Student: The target is the lysozyme inhibitor LprI-like N-terminal domain-containing protein from Acetobacter, possibly just one domain of it: MDAAGGVDPAMIECGGQELERRNADLNRAYKALSTKVVRGEVLAHLRTSERSWMKFRDDECDLIGAAYGDGSLTKILFQQCLIDATKTRTKTLENYLQQPDFSQP

The starting design is a 77-residue minibinder: MLSEKEVKAAAAVILALFRESKNSSEFYDKLRNFYKETGLSKSDEEILEKHLKKLGASESEVEKIIYIGDILMGLDD

A model of the two together, with the target as the first chain:
Amino acid sequence: MDAAGGVDPAMIECGGQELERRNADLNRAYKALSTKVVRGEVLAHLRTSERSWMKFRDDECDLIGAAYGDGSLTKILFQQCLIDATKTRTKTLENYLQQPDFSQP
Amino acid sequence: MLSEKEVKAAAAVILALFRESKNSSEFYDKLRNFYKETGLSKSDEEILEKHLKKLGASESEVEKIIYIGDILMGLDD
Repeated sequence: MDAAGGVDPAMIECGGQELERRNADLNRAYKALSTKVVRGEVLAHLRTSERSWMKFRDDECDLIGAAYGDGSLTKILFQQCLIDATKTRTKTLENYLQQPDFSQP
Repeated sequence: MLSEKEVKAAAAVILALFRESKNSSEFYDKLRNFYKETGLSKSDEEILEKHLKKLGASESEVEKIIYIGDILMGLDD
């Protein structure tokens, strides 16, 4: 629900709620995939990939903060950066989950 | 192996580390060091989650903490 007249607090709240939902999706996808990967070497690479992705996301979204300076617009753009990156990673993990090669013994 | 009392104490430290961290990467590094120092493991996770909730951590905070813990613990071999 959008707040009337008060844009920044309502937009930040809505963005926060969206990010929470996208993080839940990501966690669910990662847990499902890591559970199905039975070969230890594949799991190690998955774990490393996820850590590297997390670092990349944080650095990329920090770029937004540095580029746009202080203010409520920057917070909104930063939230959107995290939301978009998290959605994209979730889809990637879900694609892997659908590929039998990732769950082969 | 940690007792429930030790995991309760660990939950307080972990929540503080989570809230002081600038981002997930900083929290990952701090949590990894903390797990190494204490011997906290995947088997403690259910009790950890319980005490995080009792300390007032939101569902989102708990989920993020557990997600990052799962990445670093290596218990899925």

Where do they meet?

Tutor: On a helical face of the target that includes Asn23, Asn27, Tyr30, Glu50, Arg51, Met54 and Asp58, mainly through the binder's second and fourth helices. All structures and binding outcomes here are computed, not measured. Each mutant is a binder variant compared with the parent sequence, the best design so far.

Student: What happens on changing aspartate 77 to tyrosine?

Tutor: Computed binding goes down. Asp77 only grazes the target's Arg47, and the mutant cannot be placed reliably, so contacts offer no explanation.

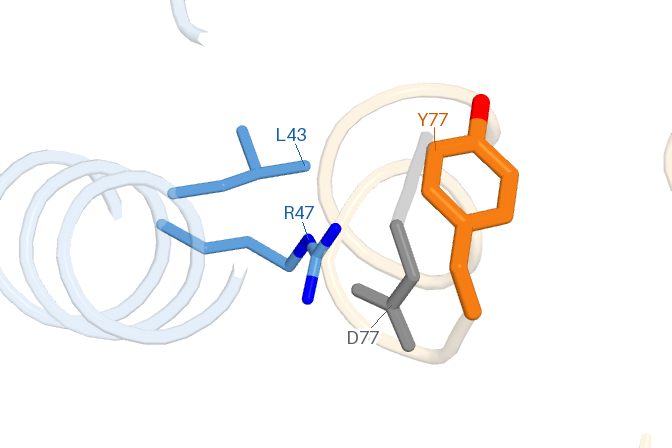
Aspartate 77 to tyrosine, overlaid on the parent's pose near target Leu43 and Arg47, with the old side chain gray, the new orange and target residues blue. Each close-up shows one of several predicted models, with close polar atoms joined by dashes; the description keeps to bonds found in a majority of the models.

Student: And tyrosine 28 to phenylalanine with tyrosine 67 to leucine?

Tutor: The pair is predicted to weaken binding. Tyr28 rests on the target's Arg51 and Met54, while Tyr67 lies against its Leu26, Asn27, Tyr30 and Glu50, hydrogen bonding to the last. Leucine cannot make that side-chain bond, a possible cost, though the mutant's pose is uncertain.

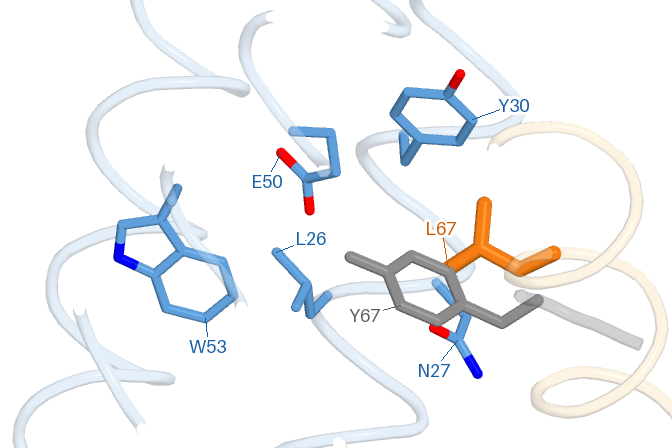
Tyrosine 67 to leucine, with target Leu26, Asn27, Tyr30, Glu50 and Trp53.

Student: What about glycine 74 to asparagine and aspartate 76 to tryptophan?

Tutor: They are predicted to diminish binding. In this loop, Gly74 just brushes the target's Arg47 and Asp76 has no lasting contact. No dependable pose emerges to show why.

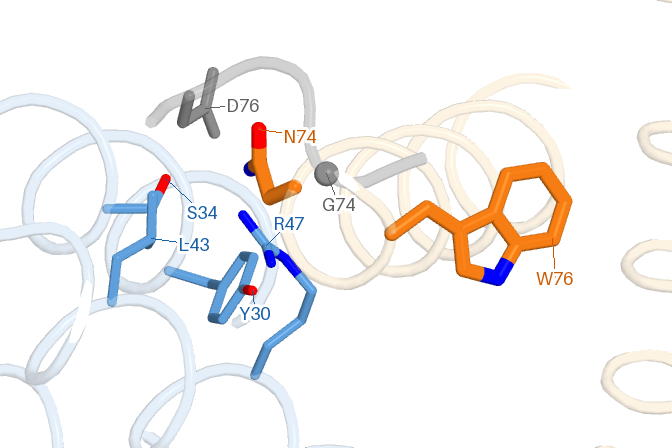
Glycine 74 to asparagine and aspartate 76 to tryptophan, overlaid on the parent's pose near target Tyr30, Ser34, Leu43 and Arg47.

Student: Suppose we change glutamate 63 to aspartate and tyrosine 67 to lysine?

Tutor: Computed binding falls. Glu63 bonds through the backbone to the target's Asn27, and Tyr67 covers the patch around its Tyr30. A flexible lysine may replace that flat ring poorly, but the new contacts are unclear.

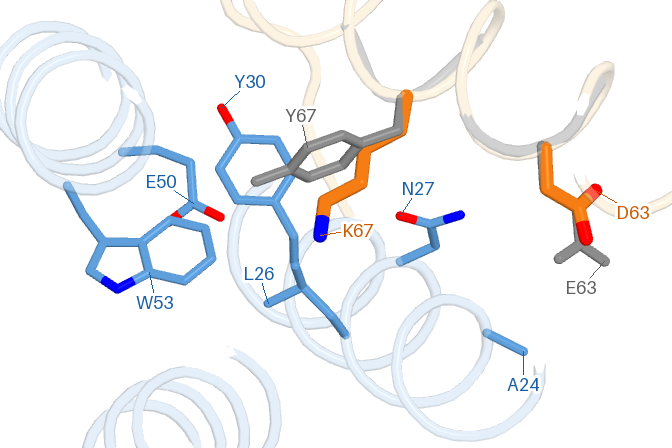
Glutamate 63 to aspartate and tyrosine 67 to lysine, overlaid on the parent's pose near target Ala24, Asn27, Tyr30 and Glu50.

Student: How about lysine 22 to asparagine with tyrosine 28 to isoleucine?

Tutor: Binding is predicted to weaken, with no trustworthy pose. Lys22 has no steady partner, so I suspect the loss of Tyr28's ring from the target's Arg51 and Met54. The parent sequence is still the starting design.

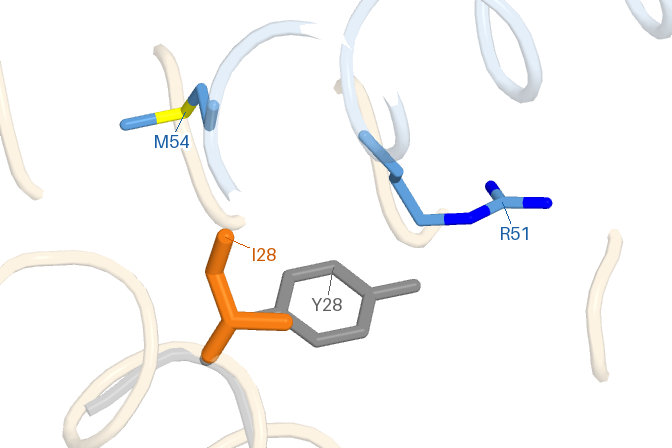
Tyrosine 28 to isoleucine, with target Arg51 and Met54.

Student: And lysine 64 to methionine with leucine 75 to aspartate?

Tutor: Computed binding goes up. In the fourth helix, Lys64 only skims the target's Asn23 and Asn27, whereas the uncharged Met64 settles against that Asn23. Position 75 gives up a faint touch on the target's Arg47, and the binder's Asp29 loses its salt bridge to target Arg51. The new packing may outweigh those losses. Both edits enter the parent sequence.

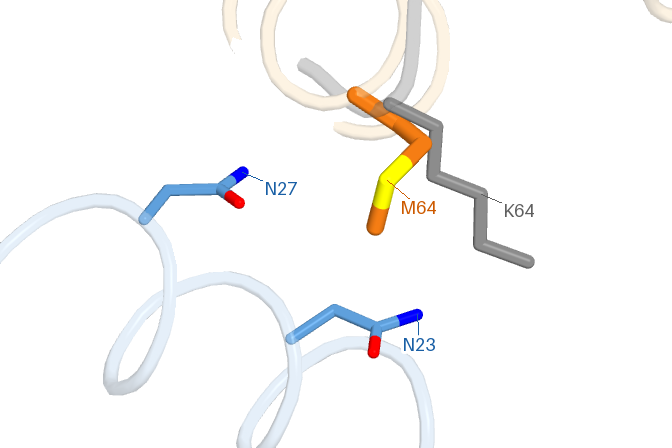
Lysine 64 to methionine, with target Asn23 and Asn27.

Student: What does isoleucine 71 to leucine do?

Tutor: It is predicted to strengthen binding, and is kept. Ile71 already meets the target's Tyr30, Glu50 and Arg51. Leu71 also reaches its Met54 and forms a backbone hydrogen bond with Arg51, while the binder's Met73 and Asp75 come to rest on target Arg47 and Arg51 respectively. Leucine branches farther from the backbone, which probably fits this end of the helix better.

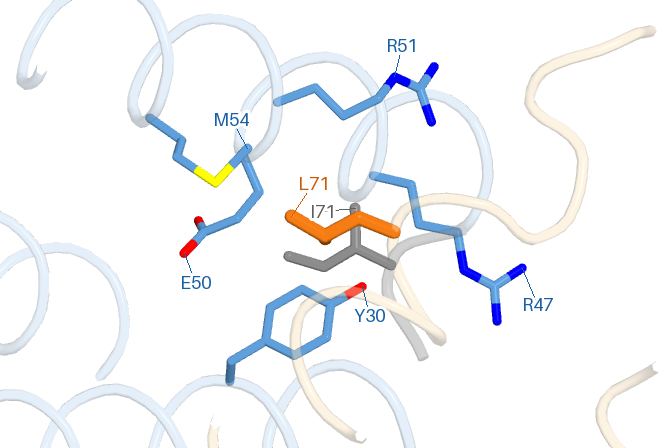
Isoleucine 71 to leucine, with target Tyr30, Arg47, Glu50, Arg51 and Met54.

Student: What about serine 25 to threonine and glutamate 63 to glycine?

Tutor: Together they are predicted to boost binding, and both carry forward. Thr25 retains serine's packing and hydrogen bonds with the target's Asp58, and the binder's Ser24 gains a backbone bond there. Glu63 by now barely reaches the target's Ala24 and Asn27, but Gly63 restores the backbone bond to Asn27. Dropping the side chain may let the helix sit closer.

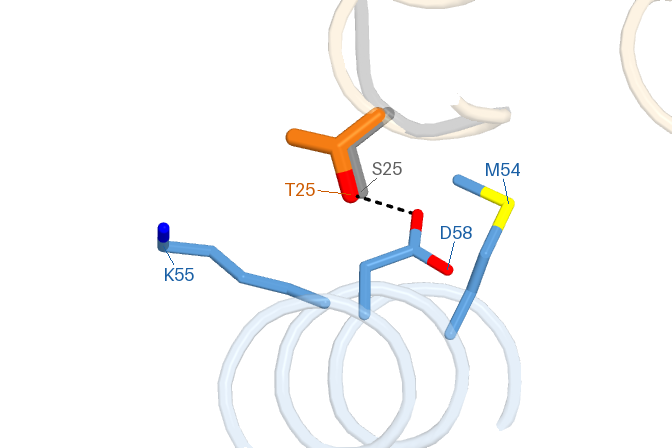
Serine 25 to threonine, with target Met54, Lys55 and Asp58.

Student: And tyrosine 28 to glutamine with methionine 64 to arginine?

Tutor: Computed binding drops sharply. Gln28 keeps the target's Arg51 but loses Met54. Arg64 stays on the target's Asn23 and adds a hydrogen bond to Asn27, yet brings positive charge near its Arg57. The binder's Arg32 likewise approaches target Arg51. Lost packing and repulsion could both contribute.

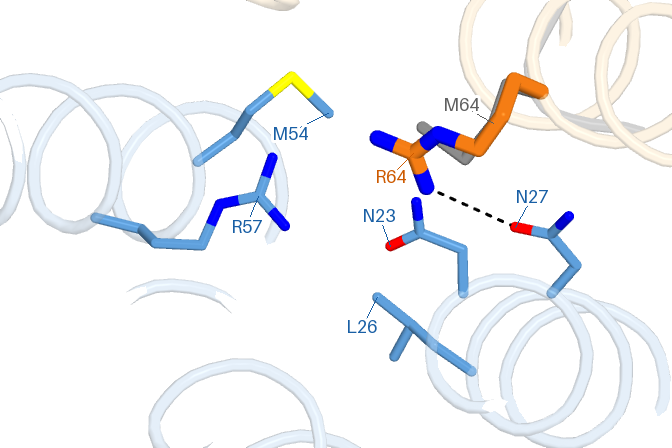
Methionine 64 to arginine, with target Asn23, Asn27 and Arg57.

Student: How do methionine 64 to glutamine and methionine 73 to valine fare?

Tutor: Computed binding rises, and both join the parent sequence. Gln64 preserves the packing on the target's Asn23 and hydrogen bonds to Asn27, a natural pairing of neutral amides. Val73 stays against the target's Arg47 and adds a backbone bond with Arg51. Either edit could be responsible.

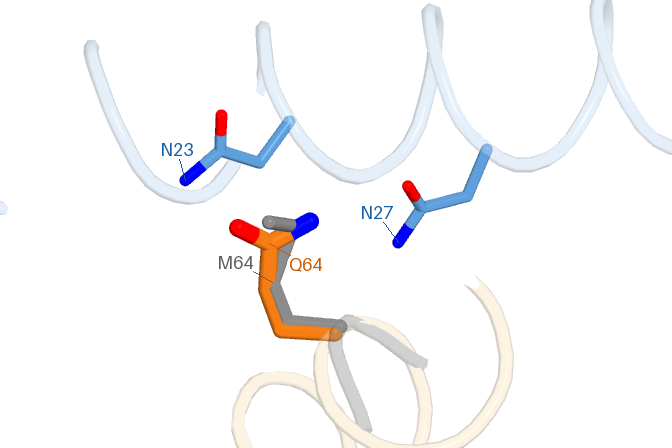
Methionine 64 to glutamine, with target Asn23 and Asn27.

Student: What if we change tyrosine 28 to valine and glutamine 64 to arginine?

Tutor: That is predicted to diminish binding greatly. Little Val28 leaves the target's Arg51 and scarcely reaches Met54, which the binder's Leu71 also loses. Arg64 keeps glutamine's contacts but again sits near the target's Arg57. Both arginine mutants also remove Tyr28, so the two effects cannot be separated.

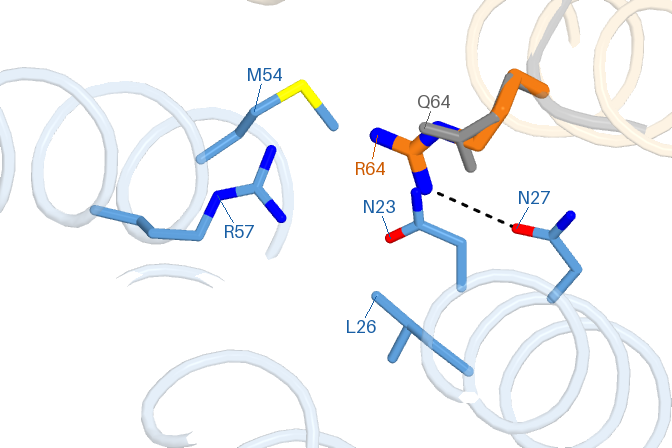
Glutamine 64 to arginine, with target Asn23, Asn27 and Arg57.

Student: And serine 60 to glycine with leucine 71 to phenylalanine?

Tutor: Computed binding goes down. Phe71 has the same partners as leucine, but Gly60 loses most of serine's contact with the target's Glu20, and the binder's Gly63 no longer bonds to target Asn27. A new salt bridge from binder Asp75 to target Arg51 apparently does not compensate.

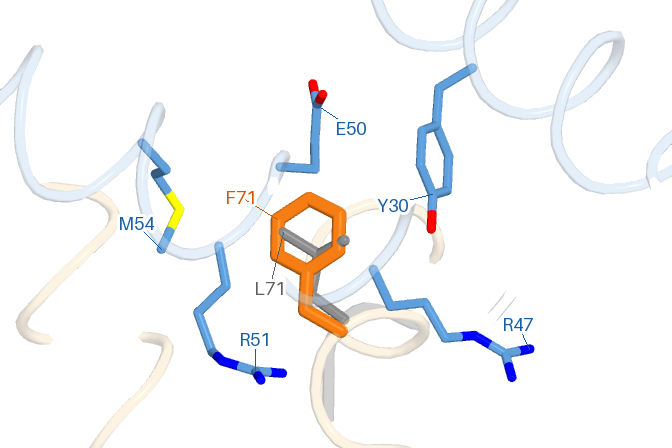
Leucine 71 to phenylalanine, with target Tyr30, Glu50, Arg51 and Met54.

Student: What about tyrosine 28 to phenylalanine and tyrosine 67 to glutamine?

Tutor: These edits are predicted to weaken binding. Phe28 holds the target's Arg51 but slips off Met54. Gln67 touches the target's Tyr30 and bonds to Asn27, but abandons Leu26 and Glu50, while the binder's Gly63 and Gln64 lose their own bonds to Asn27. Tyr67's ring and hydroxyl may help hold the whole helix in position.

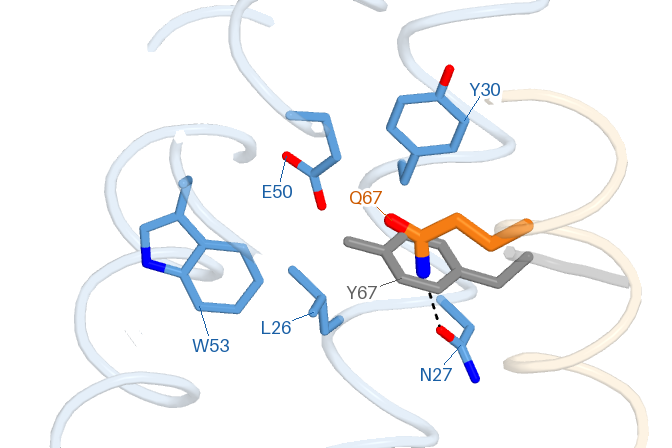
Tyrosine 67 to glutamine, with target Leu26, Asn27, Tyr30 and Glu50.

Student: Suppose we change threonine 25 to glutamine and glutamine 64 to glycine?

Tutor: Computed binding falls steeply. Gln25 keeps the backbone bond to the target's Asp58 but lacks threonine's side-chain bond. Gly64 gives up the packing on target Asn23 and the bond to Asn27. The binder's Asp70 also leaves target Tyr30 and Arg47 for Lys31, suggesting a wider shift.

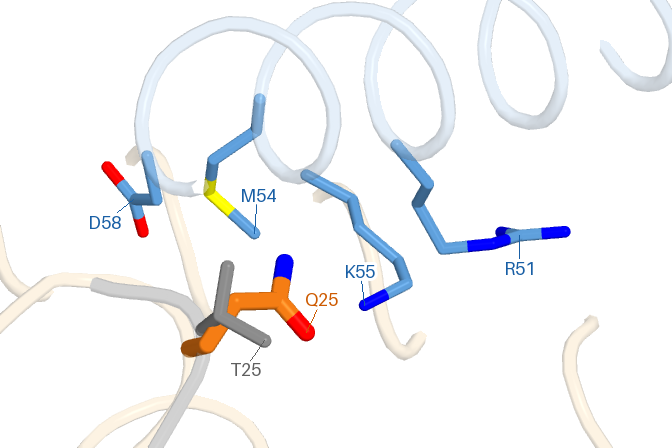
Threonine 25 to glutamine, with target Met54, Lys55 and Asp58.

Student: And lysine 5 to glutamate?

Tutor: Computed binding is essentially unchanged, so the parent sequence stays. Neither side chain at this first-helix position has steady contact with the target, which probably explains why reversing the charge matters so little.

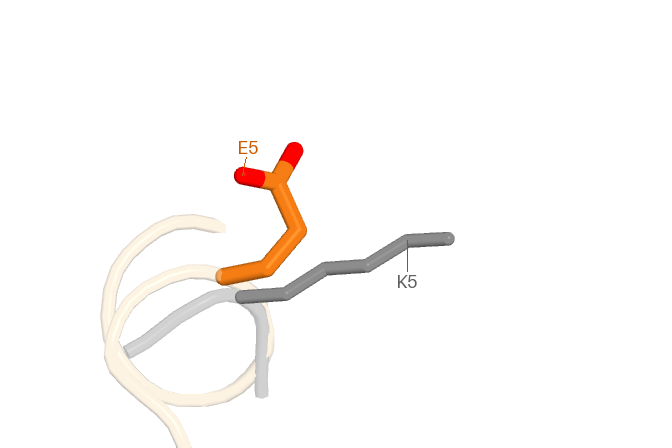
Lysine 5 to glutamate, with no target residue close enough to draw.

Student: How about glutamine 64 to lysine with aspartate 75 to phenylalanine?

Tutor: A large drop in binding is predicted. Lys64 only grazes the target's Asn23 and Asn27, losing glutamine's packing and hydrogen bond. Asp75 rests on the target's Arg51, a reasonable neighbour for an acid, whereas Phe75 finds no lasting partner.

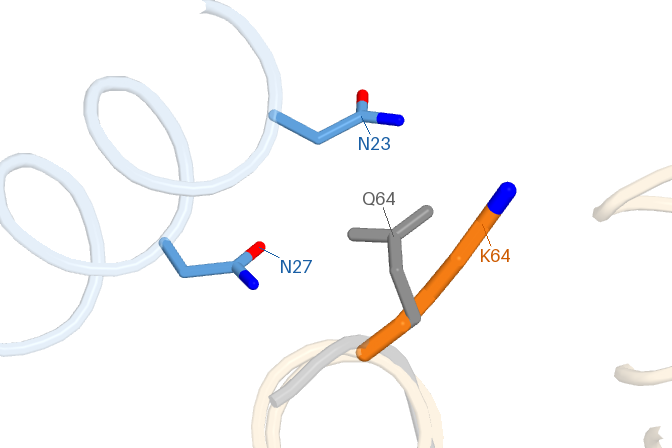
Glutamine 64 to lysine, with target Asn23 and Asn27.

Student: And serine 60 to glycine with glutamine 64 to alanine?

Tutor: They are predicted to weaken binding severely. Gly60 again only brushes the target's Glu20. Ala64 still meets the target's Asn23 but cannot hydrogen bond to Asn27. The binder's Gly63 and Asp70 lose their bonds to target Asn27 and Tyr30 respectively, so the helix seems to loosen along its length.

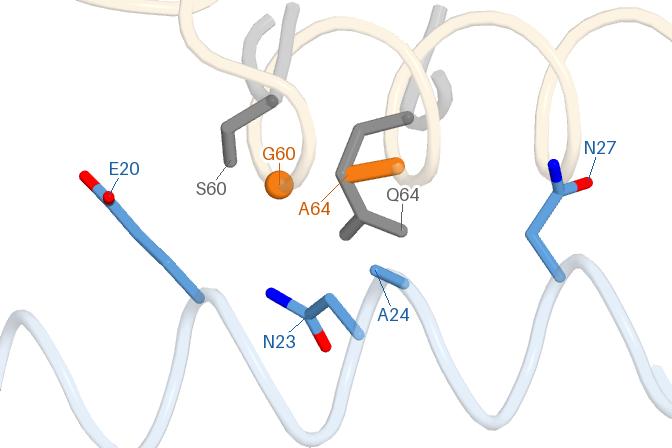
Serine 60 to glycine and glutamine 64 to alanine, with target Glu20, Asn23, Ala24 and Asn27.

Student: What about serine 24 to proline and glutamate 45 to arginine?

Tutor: Computed binding declines. Pro24 keeps serine's packing on the target's Met54 but loses the hydrogen bonds to Arg57 and Asp58, as fits a residue with no hydroxyl or backbone NH. Position 45 has no steady contact either way, making proline the likelier cause.

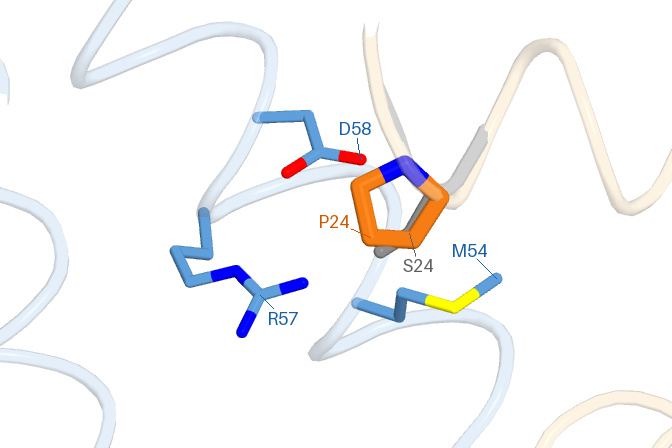
Serine 24 to proline, with target Met54, Arg57 and Asp58.

Student: Which design comes out best overall?

Tutor: The one carrying Thr25, Gly63, Gln64, Leu71, Val73 and Asp75, whose computed binding is far above the start's, with a confidently modelled interface: MLSEKEVKAAAAVILALFRESKNSTEFYDKLRNFYKETGLSKSDEEILEKHLKKLGASESEVGQIIYIGDLLVGDDD

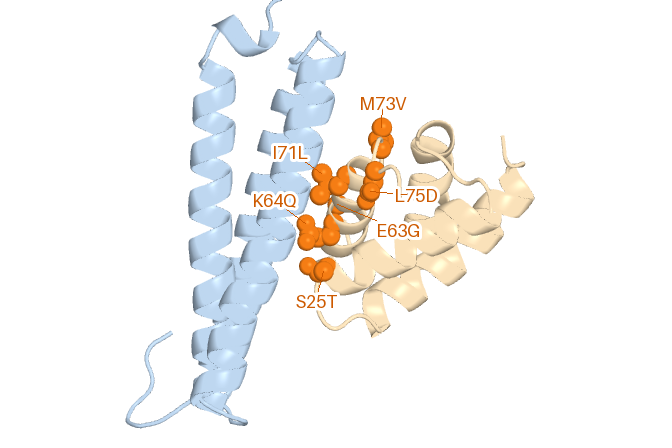
The final complex, with the target pale blue, the binder pale orange and side chains that differ from the start as orange spheres.

Student: So what does this target want from a binder?

Tutor: In the binder's second helix, the predictions favor small hydroxyl residues, Ser24 and Thr25, at the target's Arg57 and Asp58, and Tyr28 across its Arg51 and Met54. In the fourth, they favor Ser60 against the target's Glu20, Gly63 and a neutral Gln64 at its Asn27, and Tyr67 spanning Leu26 to Glu50. Binder Ile68 and Leu71 cover target Met54, while Asp70 pairs with target Tyr30 and Arg47. In the following loop, binder Val73 and Asp75 meet target Arg47 and Arg51.

They argue against replacing either interface tyrosine, a positive or tiny side chain at 64, glycine at 60, proline at 24 and aromatic residues at the binder's tail. Most of these preferences are inferred from paired edits, and the gain from leucine at 71 is the only one shown by a single edit.